# Fitting a nanobody to the helix and strands of Prp

The site on the ribosomal processing cysteine protease Prp posed a problem of mixed chemistry. Greasy side chains lay among hydroxyls, charges and exposed backbone, so a nanobody had to cover nonpolar surface without stranding polar groups away from water.

Target sequence: MIQVKLTKEKNKTTITARGHAQYSVKGSDIVCASFSTLLTHTVNNCTDVAVKDERGLFTAKFEDVNSIGNQTMLKAFENTVNQLAEQYGKYITVEEVSL

Starting nanobody: EVQLVESGGGVVQPGGSLRLSCAASGFNFIISIMSWVRQAPGKGPEWVSSIYGITNFALYADSVKGRFTISRDNSKNTLYLQMNSLRPEDTALYYCARDKGYGGGGLYDYSSQGTLVTVSS

Predicted starting complex, target first:
């Protein structure tokens, strides 16, 4: 199961993800490929993004949340990852936090 | 500067095992899709396996499924290929590549020089 947390603050947004696909589990492969592509696409098309991986916890920090480009990409990510969680709730969950 | 440096090749008997490593630098390894590709003498390149960054979702060519395992260590910026139950037809130059696509599509923008794997008696 992939566990996604999206934390919105005044001047930054943080996406964290933990979990992995199991090779032999149908549906898990589709969700893992889709989520990985979605997050990679979002990070690659935003500015001022710091990424790290600590003990299997992936973190992306978006420092330029007021740019139109970053706002657009982050909104698209939010909408799409929530659609994945609605359809594939056995394989991916999303927690949203506003501070 | 993007660099991919592989190691771990050698000569093994049929049924043996090898582990290949690929050290990466000069790009955001954590989010990159990485691939192993092999080229047997006189043949064109053959995709072997790909691994996604964040979820470690892995894809394999049918010819290696169940015998090879791709993995990565993001703390070391290193890609691995564990090759078990090796066969003479696995003999090839193996190289790692950064995948521009989504794995298996042959769309690589950087690749290593390659390490020779020879499976013979």
């Amino acid at each position: 199961m992939i566990q996604v947390k999206l934390t919105k603050e005044k001047n930054k947004t943080t996406i964290t993800a933990r979990g992995h696909a199991q090779y032999s589990v149908k549906g898990s492969d589709i969700v893992c490929a889709s989520f990985s592509t979605l997050l990679t696409h979002t990070v690659n098309n935003c500015t001022d993004v710091a990424v790290k991986d600590e003990r299997g916890l992936f973190t992306a920090k978006f420092e330029d949340v007021n740019s139109i480009g970053n706002q657009t990409m982050l909104k698209a990510f939010e909408n799409t990852v929530n659609q994945l969680a609605e359809q594939y709730g056995k394989y991916i969950t999303v927690e949203e936090v506003s501070l | 500067e993007v660099q991919l440096v592989e190691s771990g090749g050698g000569v093994v008997q049929p049924g043996g095992s090898l582990r290949l490593s690929c050290a990466a630098s000069g790009f955001n390894f954590i989010i990159s899709i990485m691939s192993w590709v092999r080229q047997a003498p006189g043949k064109g390149p053959e995709w072997v396996s790909s691994i996604y960054g964040i979820t470690n979702f892995a894809l394999y060519a049918d010819s290696v499924k169940g015998r090879f395992t791709i993995s990565r260590d993001n703390s070391k910026n290193t890609l691995y290929l564990q090759m078990n139950s090796l066969r003479p037809e696995d003999t090839a130059l193996y190289y790692c590549a950064r995948d521009k696509g989504y794995g298996g599509g042959g769309l690589y923008d950087y690749s290593s020089q390659g390490t020779l794997v020879t499976v013979s008696s």

All structures and effects on binding were computed, and none was tested by experiment. Residues are numbered sequentially along each chain, without an antibody numbering scheme. Each round mutated the working design, the best variant up to that point, and was judged against it.

## The first two loops against helix and strand

Round 1 changed asparagine 28 to arginine and phenylalanine 57 to alanine, a pair predicted to be helpful. In the binder's first loop, Asn28 had only grazed target Val51, whereas the longer arginine hydrogen-bonded to target Asn44 and the Val49 backbone. In the second loop, Ala57 still lay against target Cys32 and Ala33 but left Asp29. Either the added bonds or the reduced bulk could explain the gain, and both mutations entered the working design.

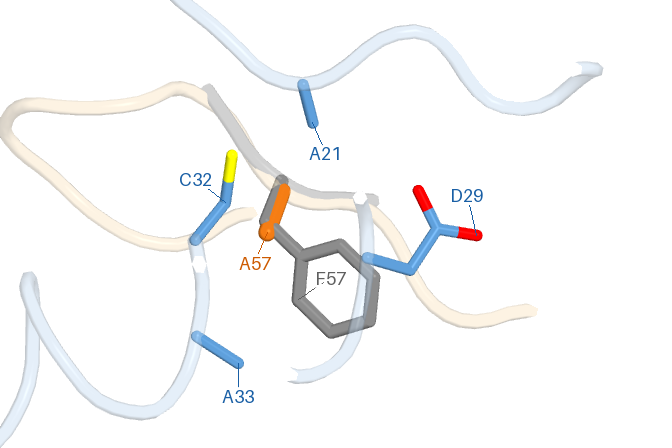
Phenylalanine 57 to alanine beside target Asp29, Cys32 and Ala33, with the old side chain gray, the new one orange and target residues blue. Dashes in these pictures mark polar contacts in a single prediction; only those that persist from model to model count as bonds in the text.

Round 2 combined isoleucine 30 to glutamate, tyrosine 52 to histidine and isoleucine 54 to tyrosine, and was predicted to be very harmful. The variant could not be placed reliably. Both isoleucines had rested on target Phe58, a nonpolar neighborhood that may suit neither a charge nor a larger ring.

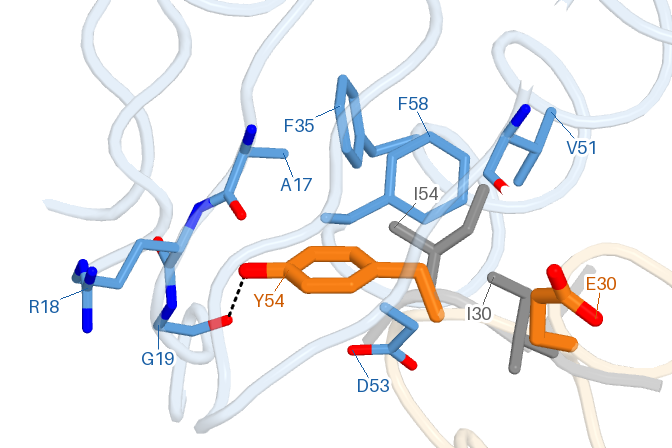
Isoleucine 54 to tyrosine and isoleucine 30 to glutamate, near target Phe35, Asp53 and Phe58.

Isoleucine 31 to lysine, alone in round 3, was predicted to be severely harmful. Binder Ile31 had leaned on target Phe58 while its backbone hydrogen-bonded to target Thr40. No convincing complex emerged with lysine, plausibly because burying its charge there was costly.

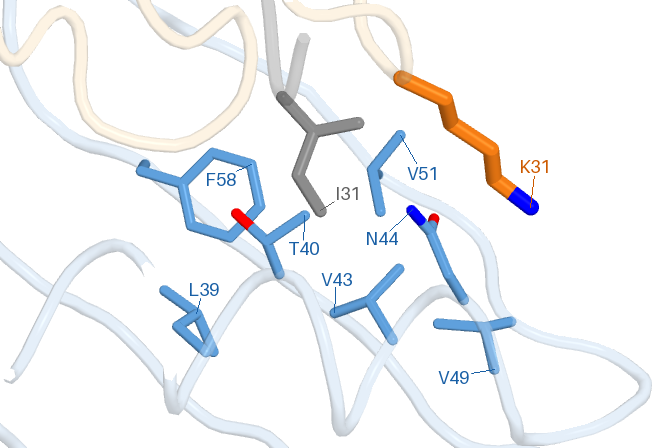
Isoleucine 31 to lysine among target Thr40, Val43 and Phe58.

In round 4, isoleucine 30 to arginine, tyrosine 52 to phenylalanine and alanine 57 to histidine were together predicted to be very harmful. Binder Ile30 had covered the target's strands, while Tyr52 and Ala57 met its helix at Ala33. With no dependable arrangement to inspect, the cause remained unassigned.

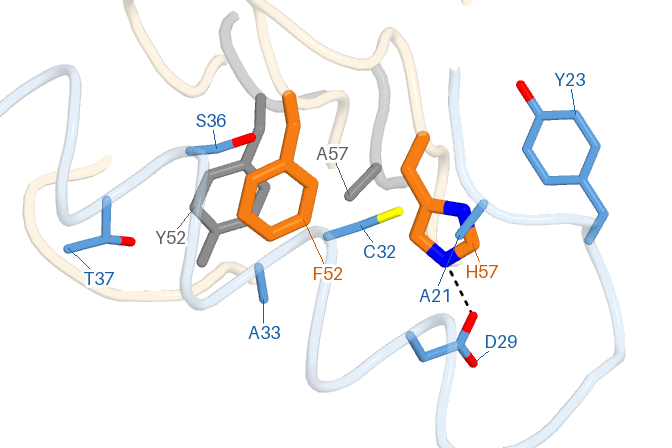
Alanine 57 to histidine and tyrosine 52 to phenylalanine, near target Cys32, Ala33 and Ser36.

## Around target Cys32 and Ser36

Round 5 paired threonine 55 to tyrosine with tyrosine 102 to valine, which was predicted to be strongly harmful. Binder Thr55 had nestled against target Ile2 and Cys32, hydrogen-bonding to Ser36 and the Cys32 backbone. Tyr102, in the binder's third loop, had covered target Thr37. The variant's placement was uncertain, but a long aromatic side chain probably could not reproduce threonine's short-range bonds.

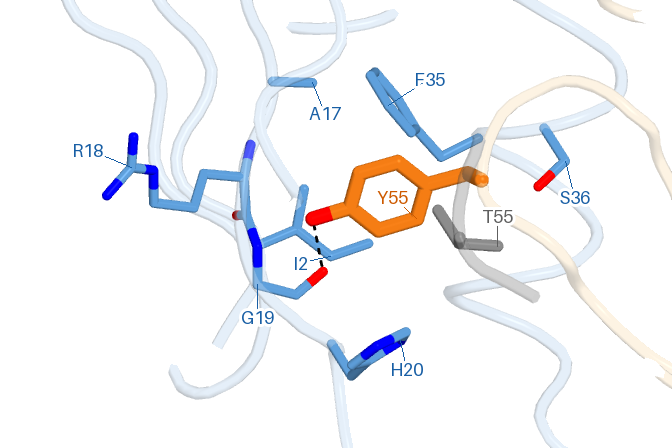
Threonine 55 to tyrosine near target Ile2, Phe35 and Ser36.

Arginine 28 to tryptophan, isoleucine 30 to valine and threonine 55 to methionine made up round 6, predicted to be harmful. Trp28 settled on target Val51 and Met55 reached target Ala17 and Phe35, but both positions lost their hydrogen bonds. The shorter Val30 scarcely reached the target's strands. New packing, even with new bonds elsewhere, apparently did not repay these losses.

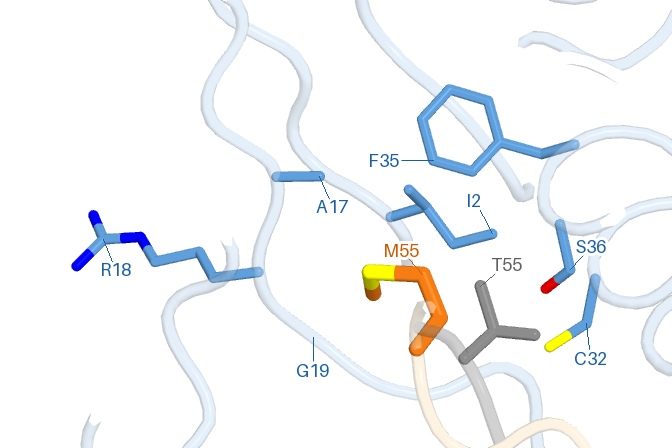
Threonine 55 to methionine among target Ile2, Ala17 and Phe35.

Round 7 changed only glycine 53 to proline and was predicted to be helpful. Both residues made a backbone hydrogen bond to target Ser36, so contacts did not explain the gain. Proline restricts backbone rotation and may have held the second loop in a suitable shape. It joined the working design.

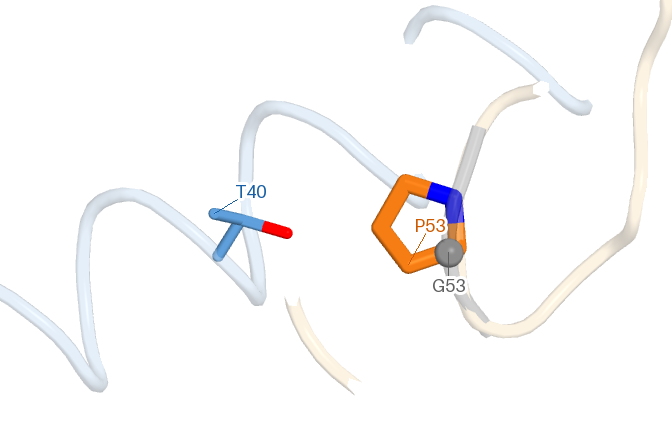
Glycine 53 to proline beside target Thr40.

For round 8, the combination of arginine 28 to serine, isoleucine 30 to arginine and alanine 57 to tryptophan was predicted to be very harmful. No trustworthy complex resulted. Serine was probably too short to reach target Asn44, arginine brought charge toward target Phe58, and tryptophan may have crowded the helix.

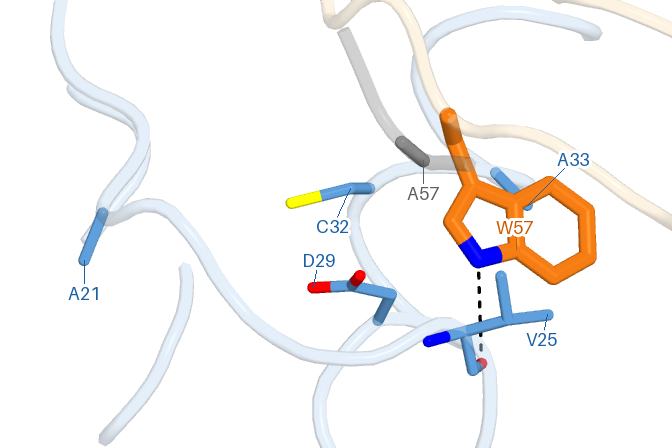
Alanine 57 to tryptophan near target Asp29, Cys32 and Ala33.

Round 9 introduced isoleucine 31 to methionine, tyrosine 52 to valine and threonine 55 to leucine, a set predicted to be severely harmful. Met31 extended its packing to target Val43 and Val51, but Val52 left target Ala33 and only brushed Ser36. Leu55 still touched target Ile2 and Cys32 yet made none of threonine's hydrogen bonds. As in round 6, added nonpolar contact seemed a poor exchange.

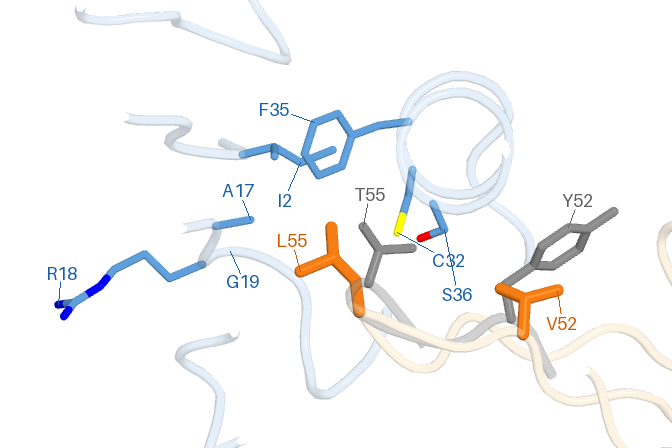
Threonine 55 to leucine and tyrosine 52 to valine, near target Ile2, Cys32 and Ser36.

## Target Phe58 and the neighboring helix

Isoleucine 30 to proline, proline 53 to methionine and isoleucine 54 to threonine, in round 10, were predicted to be harmful. The binder shifted, Pro30 kept only a faint touch on target Phe58, and Met53 lacked the backbone bond to target Ser36. Thr54 gained a hydrogen bond to target Thr40 but left Phe35. The shift made the individual effects hard to separate.

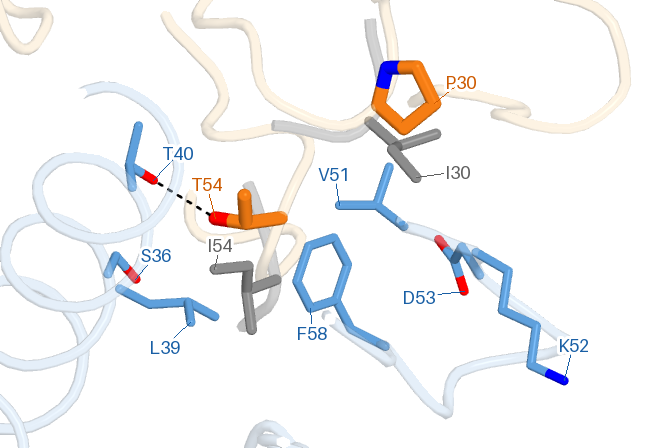
Isoleucine 54 to threonine and isoleucine 30 to proline, near target Leu39, Thr40 and Phe58.

Round 11 tried isoleucine 30 to tyrosine, isoleucine 31 to threonine and alanine 58 to isoleucine, and the trio was predicted to be very harmful. The binding geometry was unresolved. Binder Ala58 had made no lasting contact, so suspicion fell on losing the two isoleucines over target Phe58, although an indirect effect remained possible.

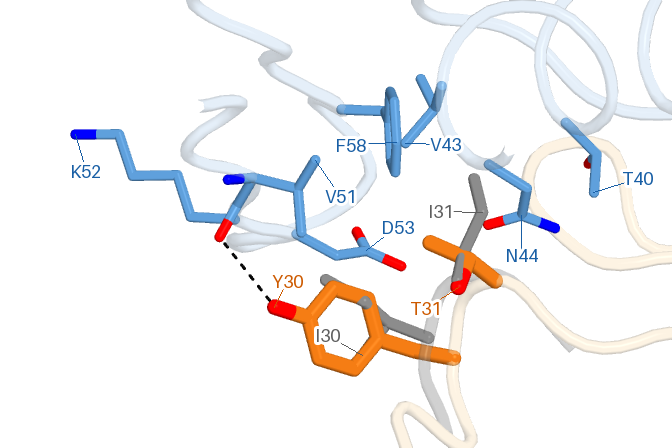
Isoleucine 30 to tyrosine and isoleucine 31 to threonine, near target Thr40, Val51 and Phe58.

Arginine 28 to methionine accompanied threonine 55 to tyrosine in round 12, and the pair was predicted to be strongly harmful. The variant found no reliable seat. Methionine cannot donate arginine's hydrogen bonds to target Asn44 and Val49, so polar contacts may have suffered in both loops.

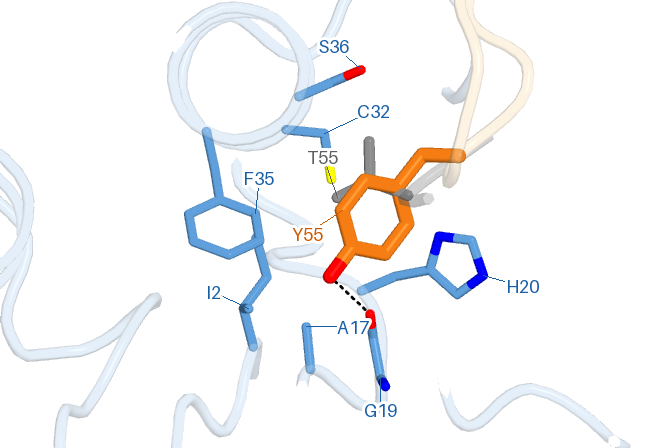
Threonine 55 to tyrosine beside target Ile2, Cys32 and Ser36.

Round 13, isoleucine 31 to arginine with proline 53 to alanine, was predicted to be very harmful. It gave no credible complex, echoing the lysine of round 3. A positive charge near target Phe58 was the likelier problem, though losing proline's stiffness could have contributed.

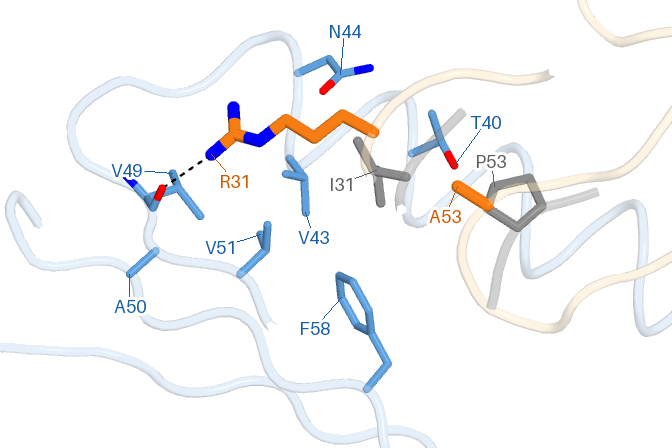
Isoleucine 31 to arginine and proline 53 to alanine, near target Thr40, Val43 and Phe58.

## The target's loops and the rim of the site

In round 14, threonine 55 to tyrosine and alanine 57 to asparagine were predicted to be severely harmful. Tyr55 lay against target His20 and Phe35 and hydrogen-bonded to the Gly19 backbone, but the bonds to target Ala21, Cys32 and Ser36 disappeared. Asn57 merely skimmed the surface that alanine had packed against. Every variant carrying Tyr55 had fared badly, which implicated that residue without isolating it.

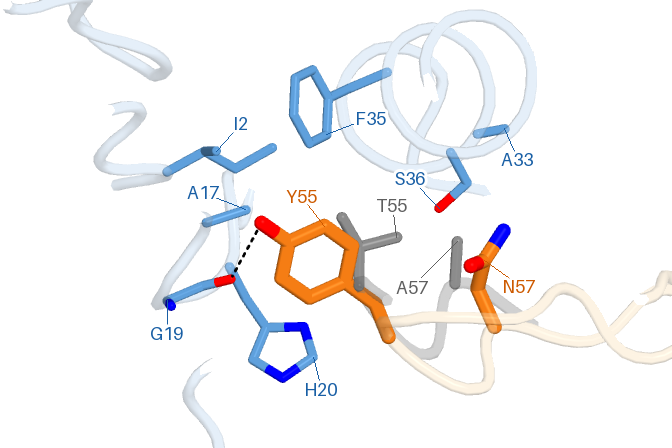
Threonine 55 to tyrosine and alanine 57 to asparagine, near target Gly19, His20 and Ala33.

Round 15 changed isoleucine 30 to tryptophan and asparagine 56 to isoleucine, which was predicted to be very harmful. Binder Asn56 had only grazed target His20 and Ala21, whereas Ile30 had fitted against target Val51, Lys52 and Phe58. Tryptophan may have been too large, but the model was too uncertain to show this.

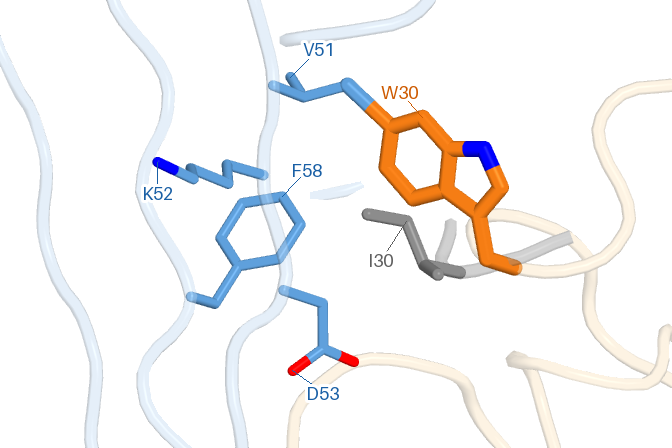
Isoleucine 30 to tryptophan beside target Val51, Lys52 and Phe58.

Asparagine 56 to aspartate, tyrosine 102 to phenylalanine and glycine 103 to proline came in round 16 and were predicted to be helpful. Contacts offered little explanation: Asp56 brushed target His20, Phe102 still covered target Thr37, and Pro103 had no consistent partner. A stiffer third loop was one possibility. All three mutations passed into the working design.

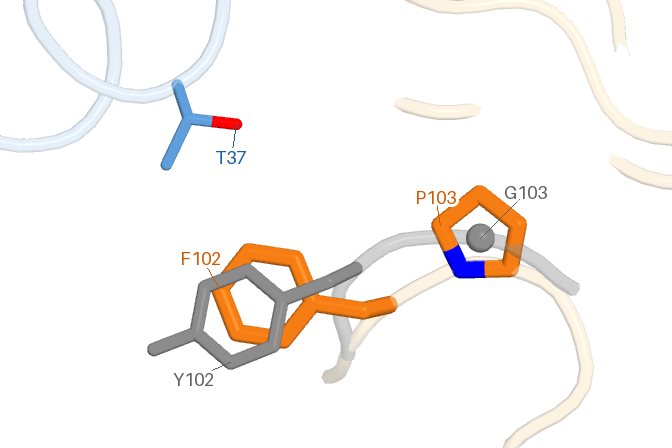
Tyrosine 102 to phenylalanine and glycine 103 to proline, near target Thr37.

Round 17 brought arginine 28 to serine, tyrosine 52 to isoleucine and leucine 59 to proline, together predicted to be strongly harmful. Ser28 lost the bond to the target's Val49 backbone, although Ile52 still met target Ala33 and Ser36. Packing also vanished between binder Asn74 and target Asp53, and between binder Phe102 and target Thr37. Pro59, hardly touching the target, may have distorted the binder's own strand.

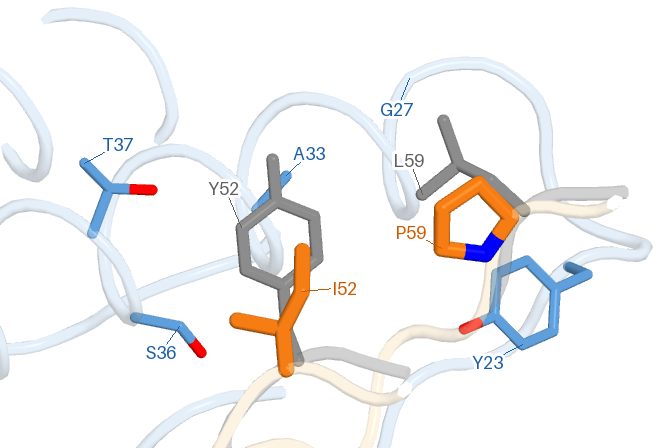
Tyrosine 52 to isoleucine and leucine 59 to proline, near target Tyr23, Ala33 and Ser36.

## The whole interface

The best design overall came from round 16 and carried Arg28, Pro53, Asp56, Ala57, Phe102 and Pro103. It was predicted to be far better than the start, with moderate confidence in its modeled interface.

Final sequence: EVQLVESGGGVVQPGGSLRLSCAASGFRFIISIMSWVRQAPGKGPEWVSSIYPITDAALYADSVKGRFTISRDNSKNTLYLQMNSLRPEDTALYYCARDKGFPGGGLYDYSSQGTLVTVSS

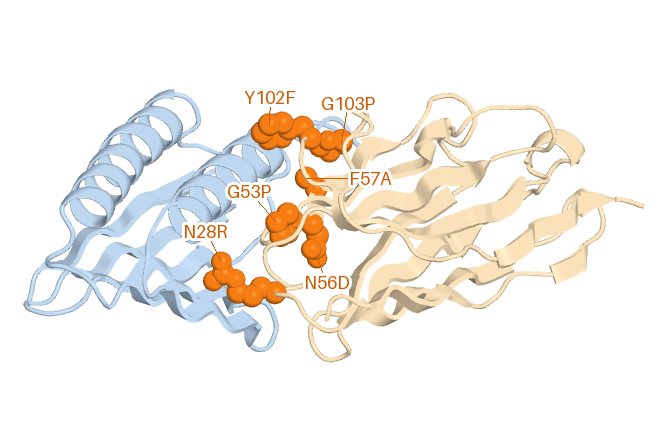
The final complex, with the target pale blue, the binder pale orange and side chains that differ from the start as orange spheres.

The predictions favored a binder with medium-sized nonpolar side chains, isoleucines 30, 31 and 54, around target Phe58, and a small hydroxyl-bearing Thr55 bonded to target Ser36 and the Cys32 backbone. Around these they favored a long hydrogen-bond donor at binder position 28, a small residue at 57, and aromatic rings at 52 and 102 against the helix, while binder Asn74 met target Asp53. Proline was favored at binder position 53, and possibly at 103.

They disfavored charge at binder positions 30 and 31, shrinking or enlarging Ile30, and trading the bonds of Thr55 for bulk. Only Pro53 and Lys31 were tried alone, so the other preferences rested on combined mutations and modeled contacts.